Swapping side chains in a minibinder for a bacterial DUF1579 protein

The starting design is a helical minibinder of 93 residues, modelled against a bacterial DUF1579 domain-containing protein.

Target: MNADLQKLGRRLVGRWTTEATHPGLPGAIVTGSSEIEWLEGEHFLIYRSGYDHPDIPDSISIIGDTEGLHMHYFDTRGVHRILKVSVTREGWEMAMDRHSSAGSFASPDAPFSQRMTYTFEDGDRTMSGKAMLSFDDVNWDDDLEITYRRVF

Starting design: GLTFSEYIEAIQNEKLMQNYYVVKFLHFNIENDKELSKEEKKELVKLFFKALDKMYEKYKEKYKDDEKELEIRKKMYELQIEEFEDLLKKIEK

Predicted starting complex, target first:
């Protein structure tokens, strides 16, 4: 049993509303929801997300310890990604290497690295996420920003 | 790195150009490409302006009855035009 996964699950499990901004949708605040639960046995978290914008796909992700803590992400476009997950004092992070998309221009898989940092706030009733991306692992640009608010 | 012909093919592909990250990637690569001449880079930026104009005309038709979505697409178009104008100025220096 991965201790970091257990810590993360205790803070994540539940239902959340989301509000996101993205530089590719300037001036828009995109609303959505996420549901996070344990698979029976508590070896894997199941993380479902949906957004109220047609250009943002619904997704399901599975977080578990497969030679280190990882997220396997799947969405309605048929995209599959594997992200390294780490747990921090304030929250958690995930990262995708720009080489994982095989350099394809297939939408939306431009070859970039991405990192997302989540910080829990307000007694774990709010979680703020900030993403950065890079085409060269040296220069990093702002990407997705998202706020989760716990429903339960 | 992309060749000049590969840049042209990508810029002329409407499906690719609808992808925010693809446009951002191509901008980055043109800016930092060490094998393209100044004239080749200018030519690519001019093709980008045409592609962005064409895409915006399509969005105006697609979203003509959706003021919120049209405003988002207008802001994106204006930002991308500005970014490629800035790139052109850098190339000309």
């Amino acid at each position: 049993m991965n201790a970091d996964l257990q810590k993360l699950g205790r803070r994540l499990v539940g239902r959340w509303t989301t509000e996101a901004t993205h530089p590719g949708l300037p001036g828009a605040i995109v609303t959505g929801s996420s549901e996070i639960e344990w698979l029976e046995g508590e070896h894997f978290l199941i993380y479902r997300s949906g957004y109220d914008h047609p250009d943002i796909p619904d997704s399901i992700s599975i977080i578990g310890d497969t030679e280190g803590l990882h997220m396997h992400y799947f969405d309605t476009r048929g995209v599959h990604r594997i992200l390294k997950v780490s747990v921090t004092r304030e929250g958690w992070e995930m990262a995708m290497d720009r080489h994982s998309s095989a350099g394809s221009f297939a939408s939306p898989d431009a070859p970039f690295s991405q990192r997302m940092t989540y910080t829990f706030e307000d007694g774990d009733r709010t979680m703020s996420g900030k993403a950065m991306l890079s085409f060269d692992d040296v220069n990093w640009d702002d990407d997705l920003e998202i706020t989760y608010r716990r429903v339960f | 790195g992309l060749t000049f012909s590969e840049y042209i093919e990508a810029i002329q592909n409407e499906k690719l150009m609808q992808n925010y990250y693809v446009v951002k990637f191509l901008h980055f690569n043109i800016e930092n490409d060490k094998e393209l001449s100044k004239e080749e880079k200018k030519e690519l930026v001019k093709l980008f302006f045409k592609a962005l104009d064409k895409m915006y005309e399509k969005y105006k038709e697609k979203y003509k009855d959706d003021e919120k979505e049209l405003e988002i697409r207008k802001k994106m178009y204006e930002l991308q035009i500005e970014e490629f104008e800035d790139l052109l100025k850098k190339i000309e220096k």

The binder's third helix lies against target residues that include His22, Phe105, Phe135 and Asp143. Its fifth helix covers the target loop around Pro26 and reaches His53 and Asp55. All structures and outcomes here come from computation, with nothing measured in an assay. Each variant is compared with its parent, the best design so far.

For Phe25Tyr, the model expects binding to hold. This third-helix ring keeps the target's Pro111 and Phe135 and trades Phe105 for Ala110, so there seems to be room for a hydroxyl but no reward.

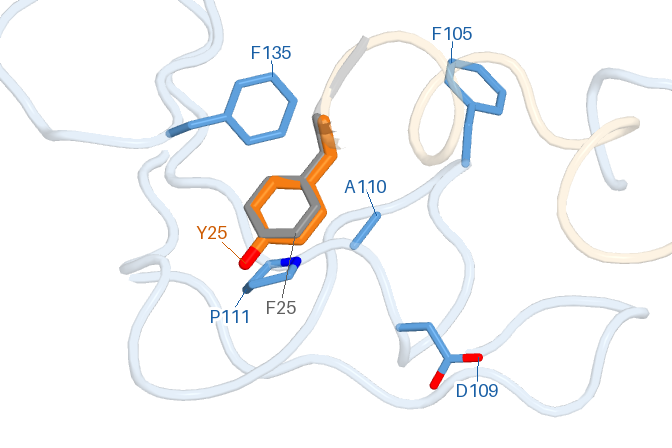
Phe25Tyr beside target Phe105, Ala110, Pro111 and Phe135, with the old side chain gray, the new one orange and target residues blue. In every panel, a dashed line is a polar contact in that particular model; some don't hold up in repeat predictions, and the text doesn't count them.

After Leu2Ala + Leu26Phe, the binder is predicted to bind about as before. Both leucines, one near the N-terminus and one in the third helix, rest on the target's Phe105. Neither replacement does, which suggests these contacts are dispensable.

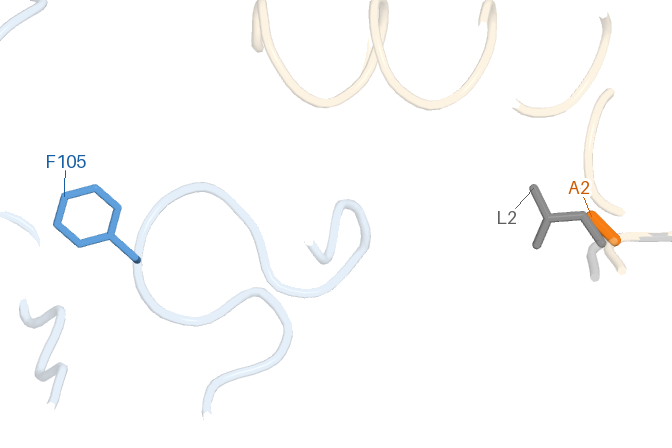
Leu2Ala near target Phe105.

Against the target, the Tyr21Leu variant is predicted to perform far worse than the parent. In the third helix, Tyr21 hydrogen-bonds to the target's His22 and Asp143 and nestles against Phe112 and Leu133. Leucine has neither ring nor polar group, a plausible reason why the model can no longer place the binder reliably.

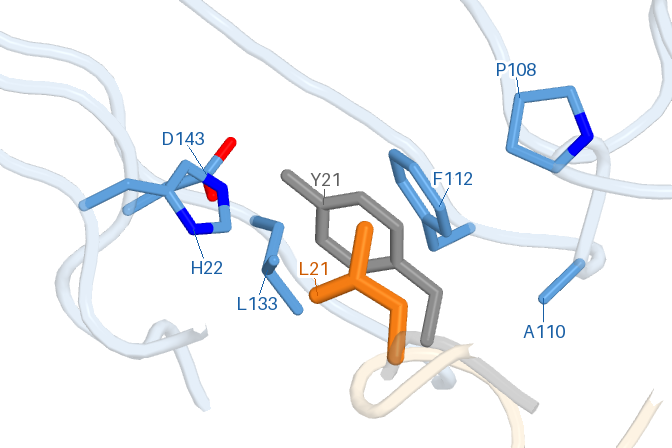
Tyr21Leu, overlaid on the parent's pose, among target His22, Phe112, Leu133 and Asp143.

With Phe25Asn in the sequence, predicted affinity is about unchanged. The small amide gives up the target's Phe105 and Pro111 but touches Ala110 and Phe135. Position 25 apparently does not need a ring.

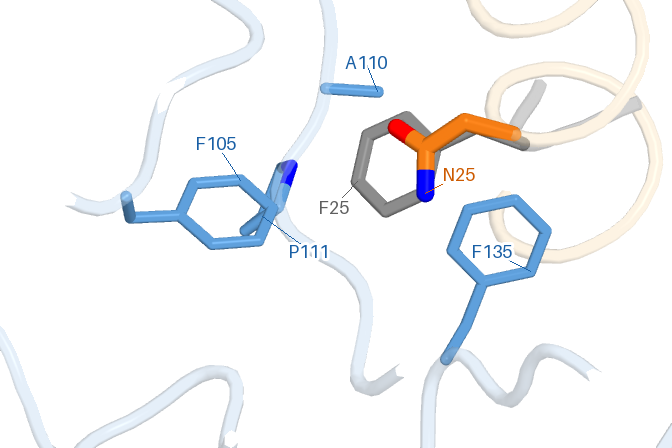
Phe25Asn with target Phe105, Ala110, Pro111 and Phe135.

Leu2Ile is expected to leave the binder holding the target about as tightly. Isoleucine loses leucine's contact with the target's Phe105, again at no evident cost.

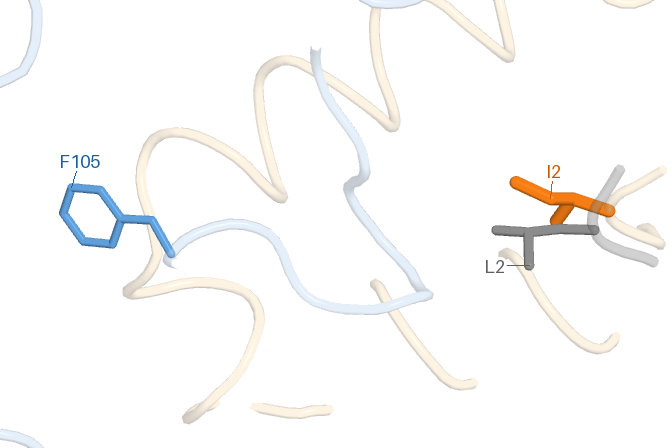
Leu2Ile near target Phe105.

In the model's view, Leu79Tyr is a loss for binding. Leu79, in the fifth helix, lies on the target's Pro26. Tyrosine finds no stable partner, and the binder's Met76 also loses the target's Gly24. The ring may be too bulky to sit against this loop.

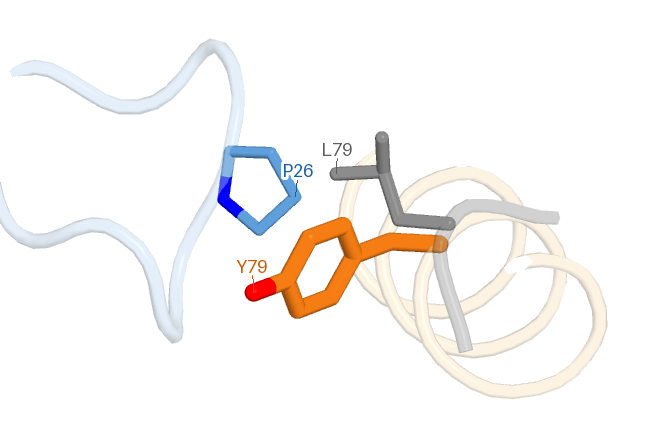
Leu79Tyr beside target Pro26.

For Met76Leu, the model expects binding to rise. Both side chains reach from the fifth helix to the target's Gly24 and Pro26, so the contacts alone do not explain the gain. Leucine is less flexible and may fill the same space at a lower entropic cost. This variant becomes the parent.

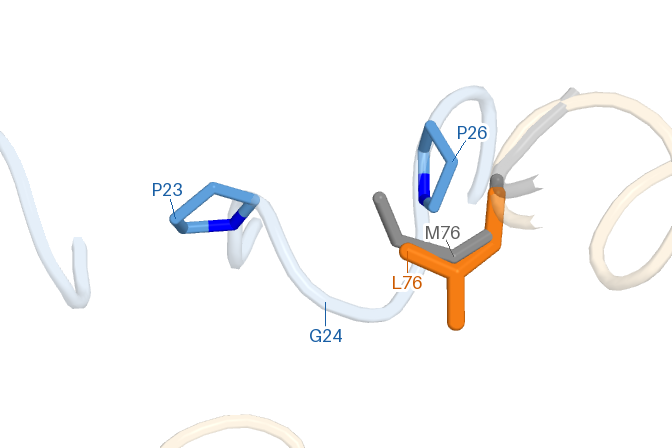
Met76Leu against target Pro23, Gly24 and Pro26.

After Lys75Leu + Leu76Ile, the binder is expected to bind far more loosely. Both positions still touch the target's Pro26, but position 76 loses Gly24. Along the same helix, Glu69 loses its hydrogen bond to the target's His53, and Ile72 parts from the target's Leu25. Isoleucine branches close to the backbone and may unsettle the fit, though either swap could be responsible.

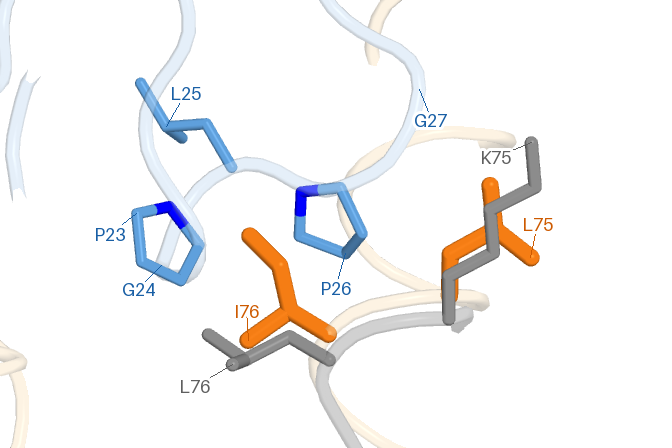
Lys75Leu + Leu76Ile along the target loop from Pro23 to Gly27.

The Asn19Met + Lys24Trp variant is predicted to perform much worse than the parent. The loop residue Asn19 has no lasting target contact in this parent, whereas Lys24, in the third helix, forms a salt bridge with the target's Asp141 and leans on Leu133 and Phe135. The variant yields no trustworthy pose. Replacing that charge with a bulky ring is the likelier cause, but the pair does not isolate it.

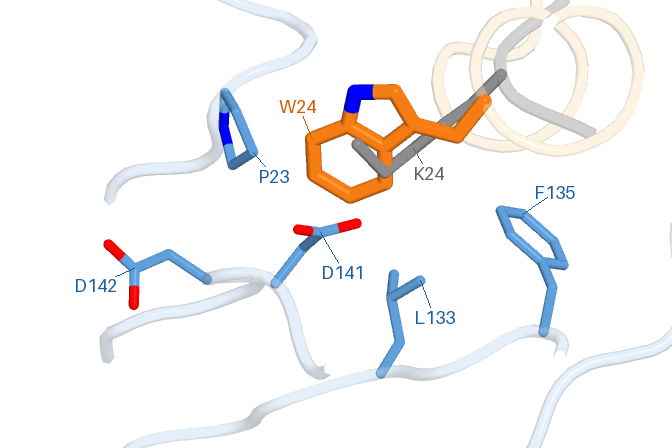
Lys24Trp, overlaid on the parent's pose, near target Leu133, Phe135 and Asp141.

Once Phe28Tyr is in place, computed affinity stays level. This third-helix ring still meets the target's Phe135 and Asp136, and the hydroxyl adds a hydrogen bond to Asp136. That bond may only repay the cost of displacing water.

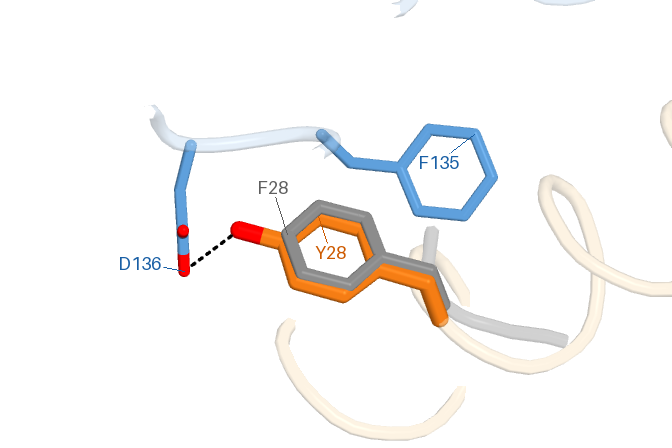
Phe28Tyr beside target Phe135 and Asp136.

Leu16Glu should, by prediction, leave binding about as tight. Leu16, in the second helix, makes no consistent target contact in this parent, and glutamate only grazes the target's Ala106 and Ser107. The charge probably stays in solvent.

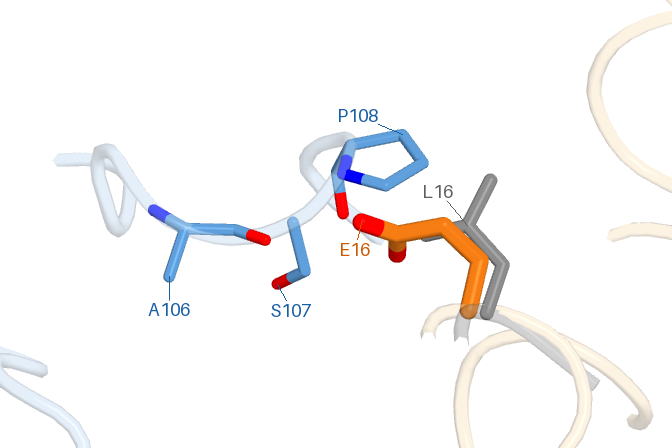
Leu16Glu near target Ala106, Ser107 and Pro108.

As modelled, Leu16Tyr + Tyr21His makes little difference to binding. Position 16 stays clear of the target. His21 gives up the target's His22 and Leu133, and the binder's Lys24 also loses Leu133, but histidine retains the Phe112 contact and the hydrogen bond to Asp143. Set beside Tyr21Leu, this suggests that a ring able to bond to Asp143 is what matters.

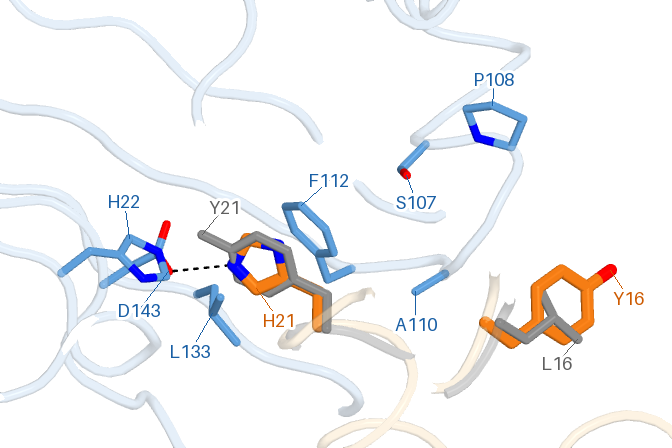
Leu16Tyr + Tyr21His with target His22, Pro108, Phe112 and Asp143.

For Leu16Phe + Leu76Ala, the model expects binding to fall. Position 16 again makes no firm contact, while Ala76 keeps the target's Pro26 but loses Gly24. Since position 16 tolerates other swaps, the shortened side chain at 76 is the more probable cause.

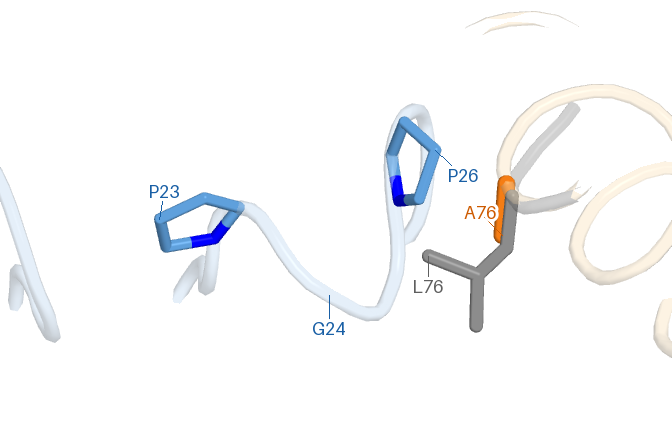
Leu76Ala against target Pro23, Gly24 and Pro26.

After Glu69Leu + Leu79Ile, the binder is predicted to bind more tightly. Glu69 hydrogen-bonds to the target's His53 but sits close to the like-charged Asp55. Leucine instead lies against His53 and Pro54, and Ile79 keeps the contact with the target's Pro26. The binder's Arg73 loses its salt bridge to Asp55, while its Leu2 and Leu16 regain the target's Phe105 and its Asn19 bonds to the backbone of the target's Pro108. Exchanging repulsion for nonpolar contact could explain the gain, though neither swap is tested alone. Both pass into the new parent.

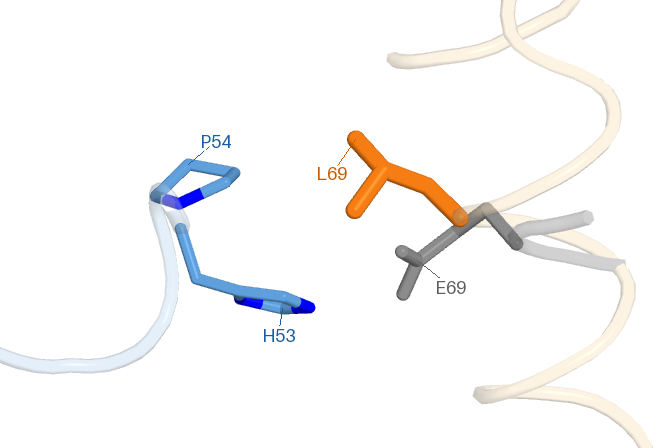
Glu69Leu beside target His53 and Pro54.

Against the target, the Asn19Glu + Tyr63Phe variant is predicted to fare far worse than the parent. Asn19 now hydrogen-bonds to the target's Asp109 and Pro108 backbone, and Tyr63, in the fourth helix, rests on the target's Pro54. Neither replacement holds a contact, the binder shifts, and its Leu2 and Leu16 leave the target. Glutamate may be repelled by Asp109, but the missing hydroxyl at 63 could also contribute.

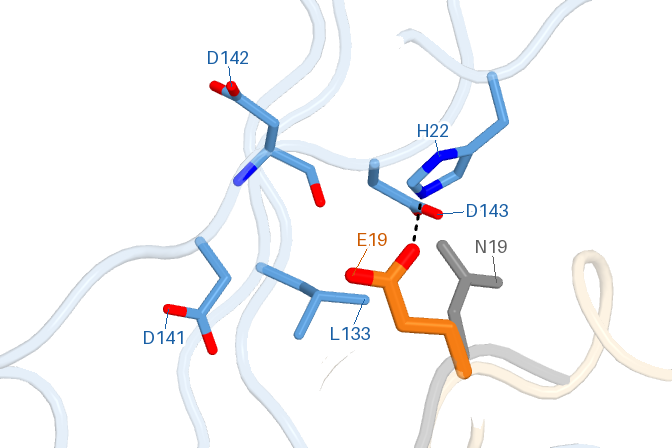
Asn19Glu, with the parent overlaid on the new pose, near target His22, Leu133, Asp141 and Asp143.

The best design carries Glu69Leu + Met76Leu + Leu79Ile, all in the fifth helix. It has a confidently modelled interface and is predicted to bind better than the start.

Final design: GLTFSEYIEAIQNEKLMQNYYVVKFLHFNIENDKELSKEEKKELVKLFFKALDKMYEKYKEKYKDDEKLLEIRKKLYEIQIEEFEDLLKKIEK

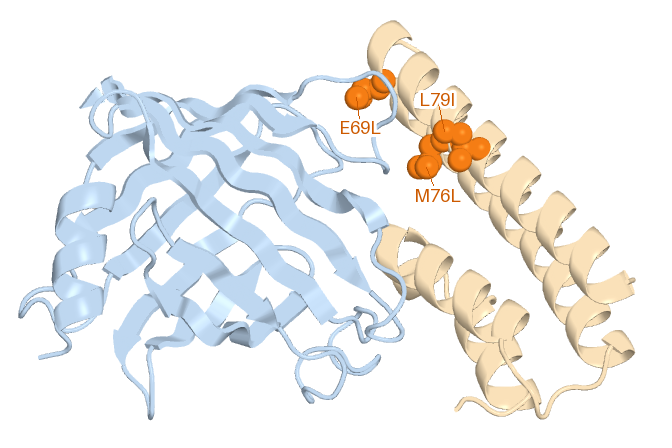
The final complex, with the target pale blue, the binder pale orange and the changed side chains as orange spheres.

The predictions favor a binder with a hydrogen-bonding ring at position 21, tyrosine or histidine, facing the target's Phe112 and Asp143. They favor leucine at 76, reaching the target's Gly24 and Pro26, and, as a pair, leucine at 69 against His53 and Pro54 with isoleucine at 79 on Pro26. On the evidence of paired swaps, the binder's Lys24 is worth keeping opposite the target's Asp141, as are its Asn19, Tyr63 and Lys75. Binder positions 2, 16, 25, 26 and 28 tolerate the swaps tried. The predictions disfavor leucine at 21 and tyrosine at 79 and, less certainly, alanine or isoleucine at 76, tryptophan at 24, and acidic side chains near the target's Asp55 or Asp109.